Scientist: The surface this minibinder covers is a patch of helices, loops and extended chain on phosphoenolpyruvate carboxylase from Phenylobacterium sp., possibly a single domain of it.

The target sequence is: MSIVRDGLALRPLAEPLRLAAIELADLARLGDQLQRAIGRLTETRGVPDVEFLVEAQAADLLSQRLEGMAAFLRALADAAPEEVMTDVYAAVMELTLAEQARRLTGPHTPAPADSDAGGELQLFEA

The 87-residue starting binder is: DPRILEEERVIHRGGEDAEPVPDPNLVLVEVEMLFEDDDGDEIELSAELYLPRDATPEEIDDAARYLLKEVTIVFFEIREEKRRARQ

Computed backbone of the complex, before any changes:
């Protein structure tokens, strides 16, 4: 068997776009949670200073922008031609966080049902 | 520098070209990848699993993509650990 770099890392373009949209929507939700927490602190502390309120408004705008980008990426995914393939792993390598890389490489493909045919990860460092 | 993601091979093993396989009703799928860390050092990771001999080409591809994902995530974990050790 010859060693050949093939299309193993290629995925339909719509897939990474949808995954990125999900990531952005999750971040927008986190922004909403942060804004609500800020609101609770403001209520318990009385009259907040002006700089605090300006930052709270900026957090709300961030969430709106993140959700807008998520919707934009979903629309791009819907418009993407099915035959267009992209190197998802080249893009993933630009990420820093392993958990984000796990989400953006797509869903876990189930292992075969036969328990005797288990996978084995062998690490070899050069 | 950007990291190089390489797929060295996907192997469907059976019949004449087979390495020893514990069960003749199984075939081996293996993915090897060569990554470059922040220091420019190459890190080679591999993973393997066995499928039933009657696995379809689609099932073999799905297994190989699963292995590619898992080795890539391990690379990220190694890189994260090295970055933490520098702090």
């Amino acid at each position: 068997m010859s060693i050949v770099r093939d299309g193993l890392a290629l995925r339909p373009l719509a897939e990474p776009l949808r995954l990125a949209a999900i990531e952005l929507a999750d971040l927008a939700r986190l922004g909403d949670q942060l804004q609500r927490a800020i609101g609770r602190l403001t209520e318990t502390r009385g009259v907040p200073d002006v700089e605090f309120l300006v930052e709270a408004q900026a957090a709300d705008l961030l969430s709106q922008r993140l959700e807008g980008m998520a919707a934009f990426l979903r629309a791009l995914a819907d418009a993407a031609p099915e035959e267009v393939m992209t190197d998802v792993y080249a893009a993933v390598m630009e990420l820093t966080l392993a958990e984000q890389a796990r989400r953006l490489t797509g869903p876990h493909t189930p292992a075969p049902a036969d328990s005797d045919a288990g996978g084995e990860l062998q690490l070899f460092e050069a | 520098d950007p990291r190089i993601l390489e797929e060295e091979r996907v192997i469907h093993r059976g019949g004449e070209d087979a390495e020893p396989v514990p069960d003749p009703n199984l075939v081996l799928v293996e993915v090897e990848m060569l990554f470059e860390d922040d220091d420019g050092d190459e890190i080679e990771l591999s993973a393997e699993l066995y499928l039933p001999r009657d696995a379809t080409p689609e099932e073999i591809d799905d297994a190989a993509r699963y292995l590619l994902k898992e080795v890539t995530i391990v690379f990220f974990e190694i890189r994260e650990e090295k970055r933490r050790a520098r702090q």

How do they meet?

Colleague: The binder's helix lies against target Y89, M93, A98 and R102, while its third strand follows the target's C-terminal stretch. All structures and binding effects here are computed, and would need experiments to confirm them. Each variant is compared with the incumbent, the best design so far.

Scientist: What does E80->Y do in the binder's helix?

Colleague: It brings a large predicted loss. The glutamate hydrogen-bonds to the backbone of target A98, and with tyrosine no reliable binding arrangement emerges. A bulky ring may be unable to replace that polar link.

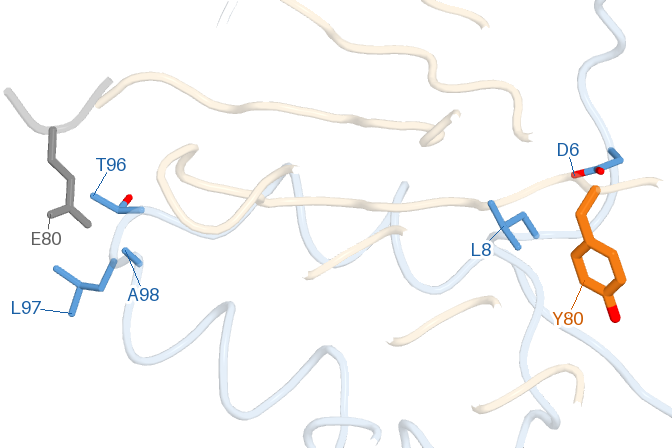
E80->Y is overlaid on the earlier pose near target T96, L97 and A98, with the old side chain gray, the new one orange and target residues blue. The close-ups each come from a single predicted structure, whose polar contacts are dashed; a bond that most other predictions lack is treated as absent in the text.

Scientist: And E70->W, in the same helix?

Colleague: Predicted binding is far weaker. E70 forms a salt bridge with target R102, which neutral tryptophan cannot make. That may explain the loss, though the variant's placement is uncertain.

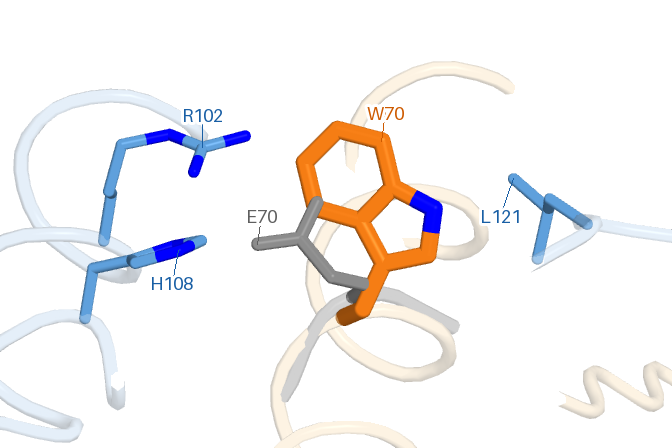
E70->W is overlaid on the earlier pose beside target R102, H108 and L121.

Scientist: What about E44->Y in the third strand together with F76->I in the helix?

Colleague: Predicted affinity is about unchanged, so neither is kept. Y44 still touches target F124 and adds a backbone hydrogen bond to it. I76 retains target V92 and A98 but gives up M93, L95, T96 and A101. The effects might offset each other, but this pair cannot separate them.

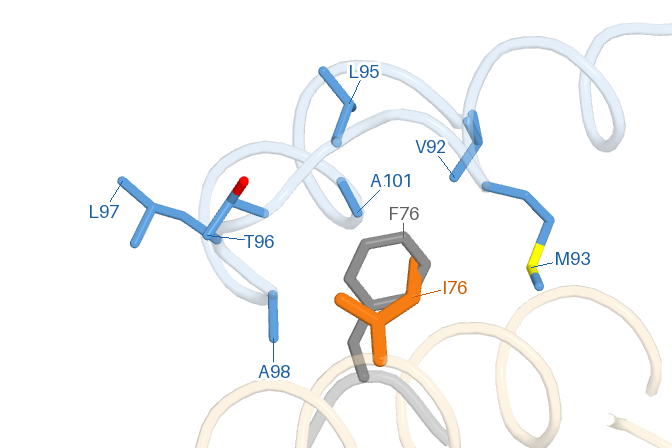
F76->I is shown among target V92, M93, L95, T96, A98 and A101.

Scientist: How does L68->R in the helix fare?

Colleague: Predicted affinity decreases sharply, and no dependable complex is modelled. Leucine rests against target L8, A9 and Y89, a largely nonpolar patch that probably accommodates a charge poorly.

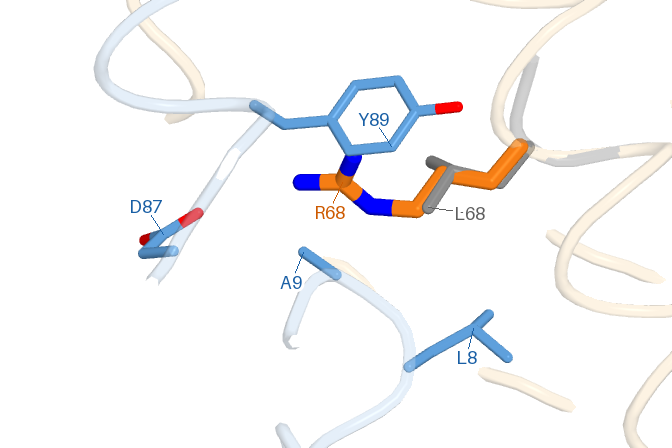
L68->R is superimposed on the earlier pose near target L8, A9 and Y89.

Scientist: Back in the third strand, what does E44->V do?

Colleague: It is predicted to be harmless, but the incumbent stays. Glutamate lies against target F124, whereas valine only grazes F124, E125 and A126, suggesting that this side chain contributes little.

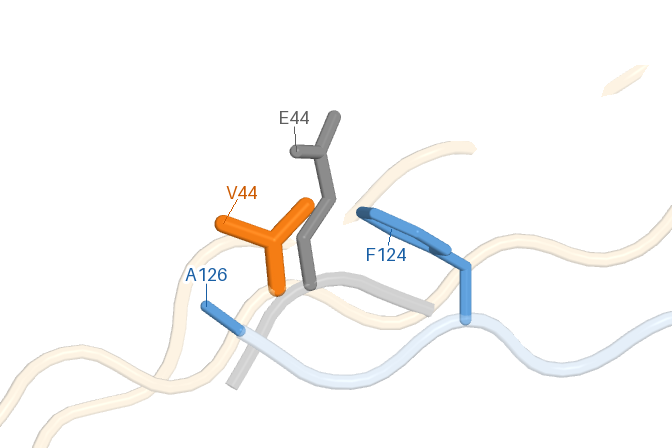
E44->V appears beside target F124 and A126.

Scientist: And Y66->T in the helix?

Colleague: That is predicted to be very harmful. The tyrosine leans on target H108, and threonine leaves the binder without a convincing placement. It may be too short to fill the space, and it also favors helices less.

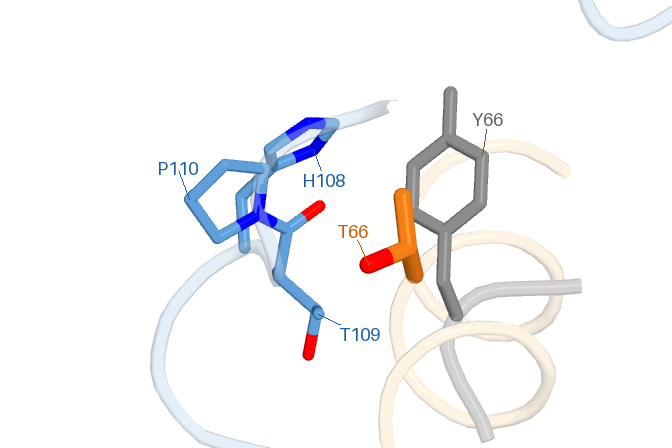
Y66->T is overlaid on the earlier pose by target H108, T109 and P110.

Scientist: What happens with V74->A, also in the helix?

Colleague: Predicted affinity is higher, and this variant becomes the incumbent. Valine presses against target L123, while alanine only brushes it, and binder Y50 gains contact with target G118. Perhaps the smaller, helix-favoring residue lets the target's tail settle more comfortably.

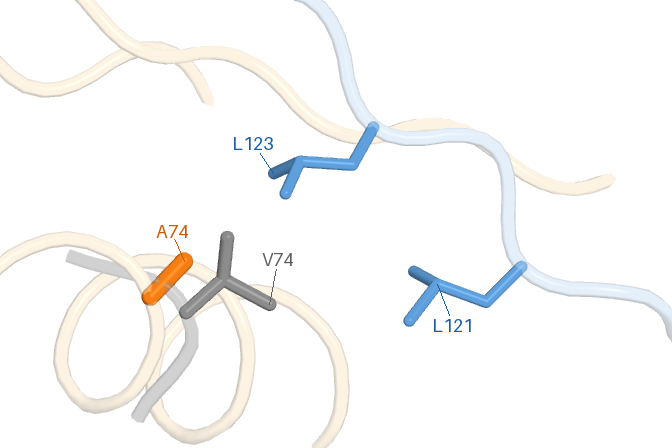
V74->A is shown with target L121 and L123.

Scientist: With A74 carried forward, what does R3->Q do in the first strand?

Colleague: Predicted binding is much the same, so it is not adopted. Arginine has no stable target partner. Glutamine reaches target M93, but binder Y50 loses its contact with target G118.

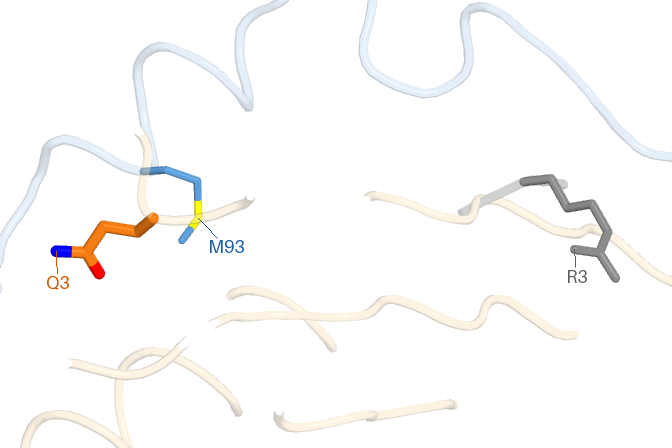
R3->Q appears near target M93, with the old binder overlaid on the new pose.

Scientist: And E80->W in the helix?

Colleague: Predicted affinity is lower. In the incumbent, glutamate touches target L97 and A98 and hydrogen-bonds to the A98 backbone, while tryptophan makes no lasting contact. Both aromatic replacements lose ground, suggesting that the polar link matters.

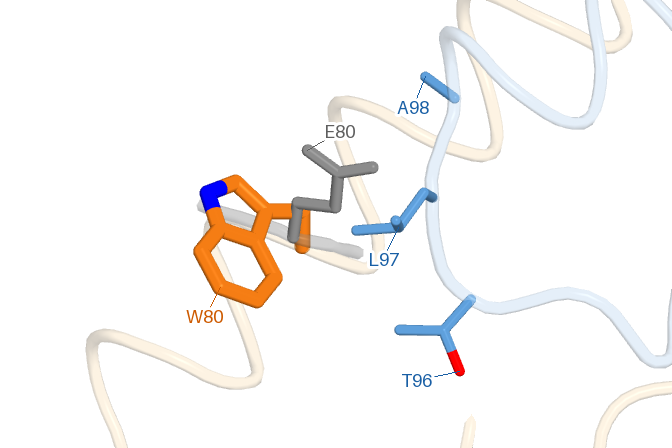
E80->W is shown beside target T96, L97 and A98.

Scientist: What about two helix changes together, R65->L and I73->A?

Colleague: The pair gives a predicted loss. Binder position 65 trades target L8 for P107, and position 73 keeps target R102 but loses A101. New contacts elsewhere, including binder M33 and F35 with target Y89, apparently do not compensate. Neither change can be blamed alone.

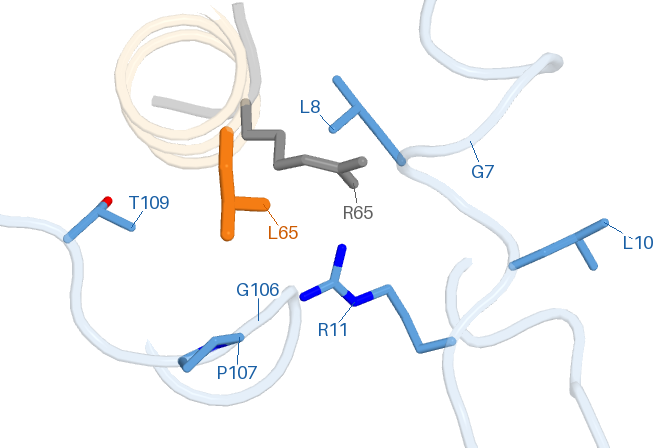
R65->L is shown near target L8, R11 and P107.

Scientist: How about P2->I, in the binder's opening loop?

Colleague: Predicted affinity holds about level, and proline stays. Isoleucine meets target L8 where proline has no consistent partner, so an added contact need not bring a benefit.

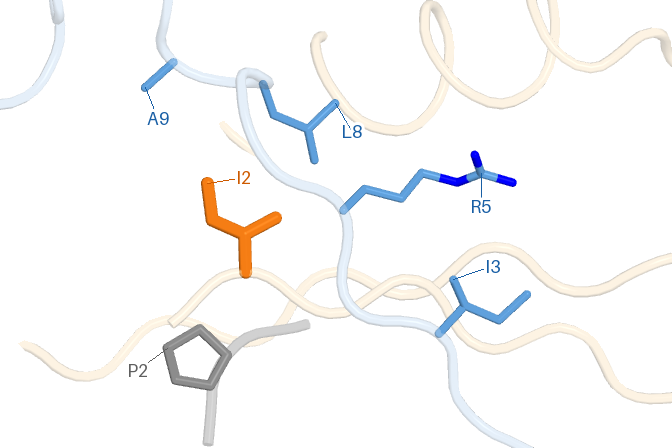
P2->I appears with target I3, R5, L8 and A9.

Scientist: And L49->P in the third strand?

Colleague: The predicted loss is large, with no trustworthy bound structure. Leucine only skims target P112, G118, G119 and E120, so its contacts explain little. Proline lacks a backbone amide hydrogen and probably disrupts the strand.

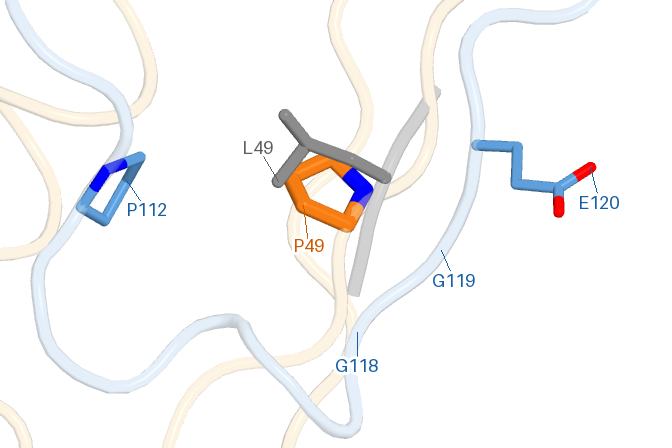
L49->P is shown near target P112, G118, G119 and E120.

Scientist: What does T72->Y do in the helix?

Colleague: Predicted binding is much weaker. Tyrosine keeps threonine's contact with target Y89 and adds M93, but binder F76 loses target T96, and binder E80 loses its hydrogen bond to target A98. The larger ring may wedge that end of the helix away.

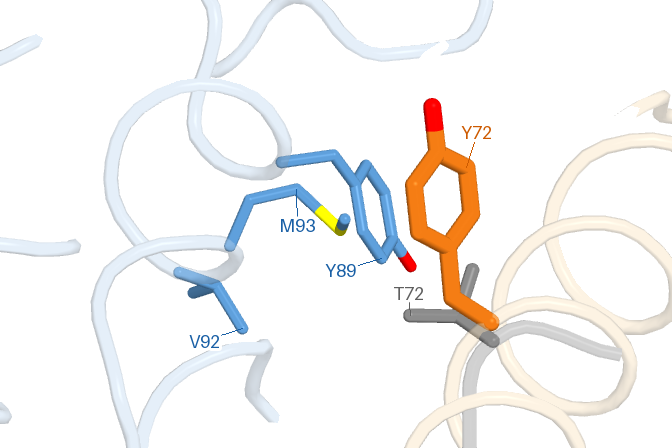
T72->Y appears against target Y89, V92 and M93.

Scientist: And R9->V in the first strand?

Colleague: Predicted affinity increases, making this the incumbent. Arginine has no persistent target contact, whereas valine touches target R5 and L8 and pairs its backbone with R5. Binder I11 and R13 form backbone hydrogen bonds with target I3 and M1, and binder H12 bonds to target S2, although the helix loses some contact with target L8 and A9. Valine favors strands and removes a positive charge near target R5, and either could encourage this pairing.

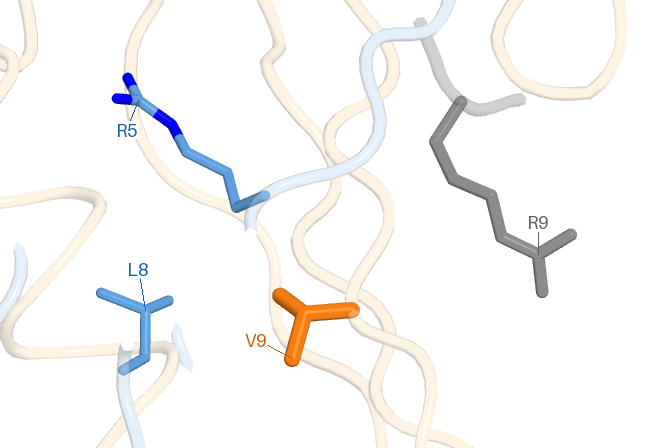
R9->V is shown by target R5 and L8, with the old binder overlaid on the new pose.

Scientist: With V9 and A74 in place, what about D62->N in the helix?

Colleague: There is no appreciable predicted gain or loss, so aspartate remains. It has no steady partner in this incumbent, and asparagine scarcely reaches target T109.

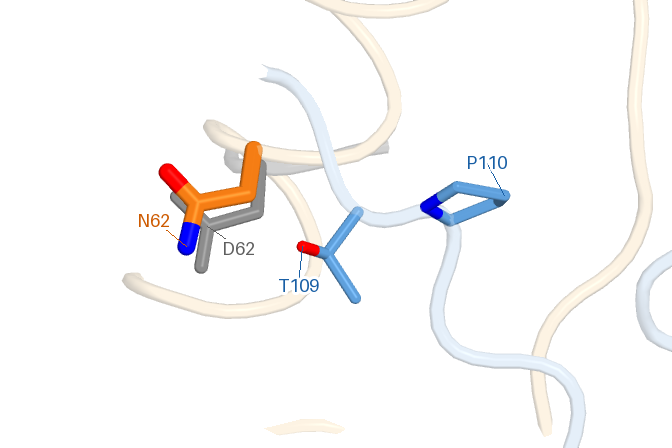
D62->N appears near target T109 and P110.

Scientist: How do L68->I and R83->E fare together in the helix?

Colleague: Predicted binding is stronger, and both join the incumbent. Leucine by now rests only on target L8, while isoleucine engages Y89 too. R83 grazes target T96 and E83 has no regular contact, but binder R79 gains a hydrogen bond to the T96 backbone. Better nonpolar fit or altered charge near R79 could contribute, and neither change is isolated.

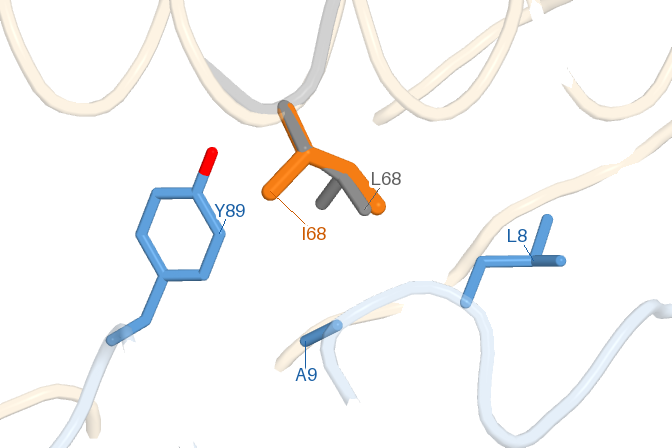
L68->I is shown with target L8, A9 and Y89.

Scientist: And F76->I by itself on this incumbent?

Colleague: Predicted affinity decreases. Isoleucine keeps target V92, A98 and A101 but loses M93, L95 and T96. Binder K69 and R79 also lose hydrogen bonds to target R102 and T96, though the binder's N-terminus gains contacts. The ring seems to span this patch better. Its earlier, neutral replacement comes with E44->Y and a different background, either of which might mask a cost.

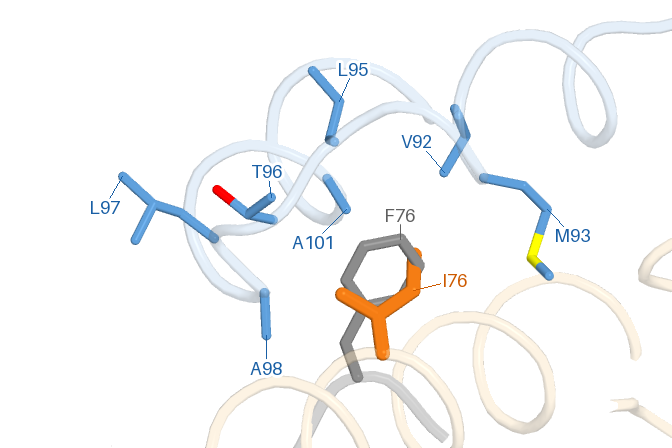
F76->I appears among target V92, M93, L95, T96, A98 and A101.

Scientist: Which design is best overall?

Colleague: The one carrying R9->V, L68->I, V74->A and R83->E. Its predicted binding is far stronger than the start's, and its interface is modelled with confidence.

Its sequence is: DPRILEEEVVIHRGGEDAEPVPDPNLVLVEVEMLFEDDDGDEIELSAELYLPRDATPEEIDDAARYLIKEVTIAFFEIREEKERARQ

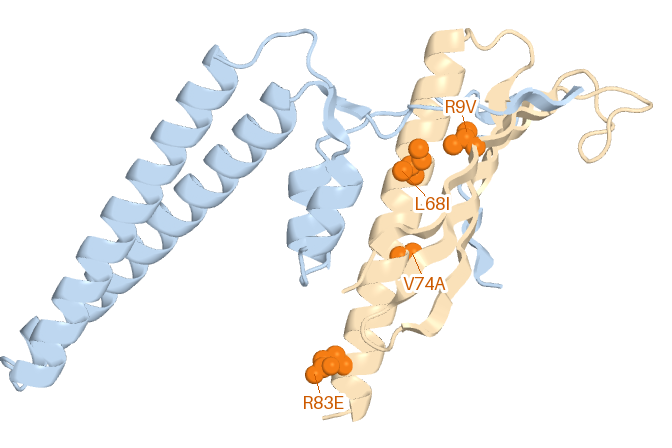
The whole final complex shows the target in pale blue and the binder in pale orange, with side chains that differ from the start as orange spheres.

Scientist: So what does this target want from a binder?

Colleague: The predictions favor a closely fitted helix. It offers nonpolar I68 to target L8 and Y89, aromatic F76 to the patch around target V92 and A98, and aromatic Y66 to target P110 and L121. Glutamates suit binder positions 70 and 80, facing target R102 and the A98 backbone, while modest side chains suit 72 and 74.

They also favor backbone pairing with both ends of the target. With valine at 9, the binder's first strand pairs with target M1, I3 and R5, while binder E44, S46 and E48 pair with target A126, F124 and Q122. Binder positions 2, 3, 44 and 62 tolerate the changes tried.

The changes to avoid in the binder, by these predictions, are a positive charge at 68, bulky rings at 70, 72 or 80, smaller replacements for the rings at 66 and 76, and proline at strand position 49.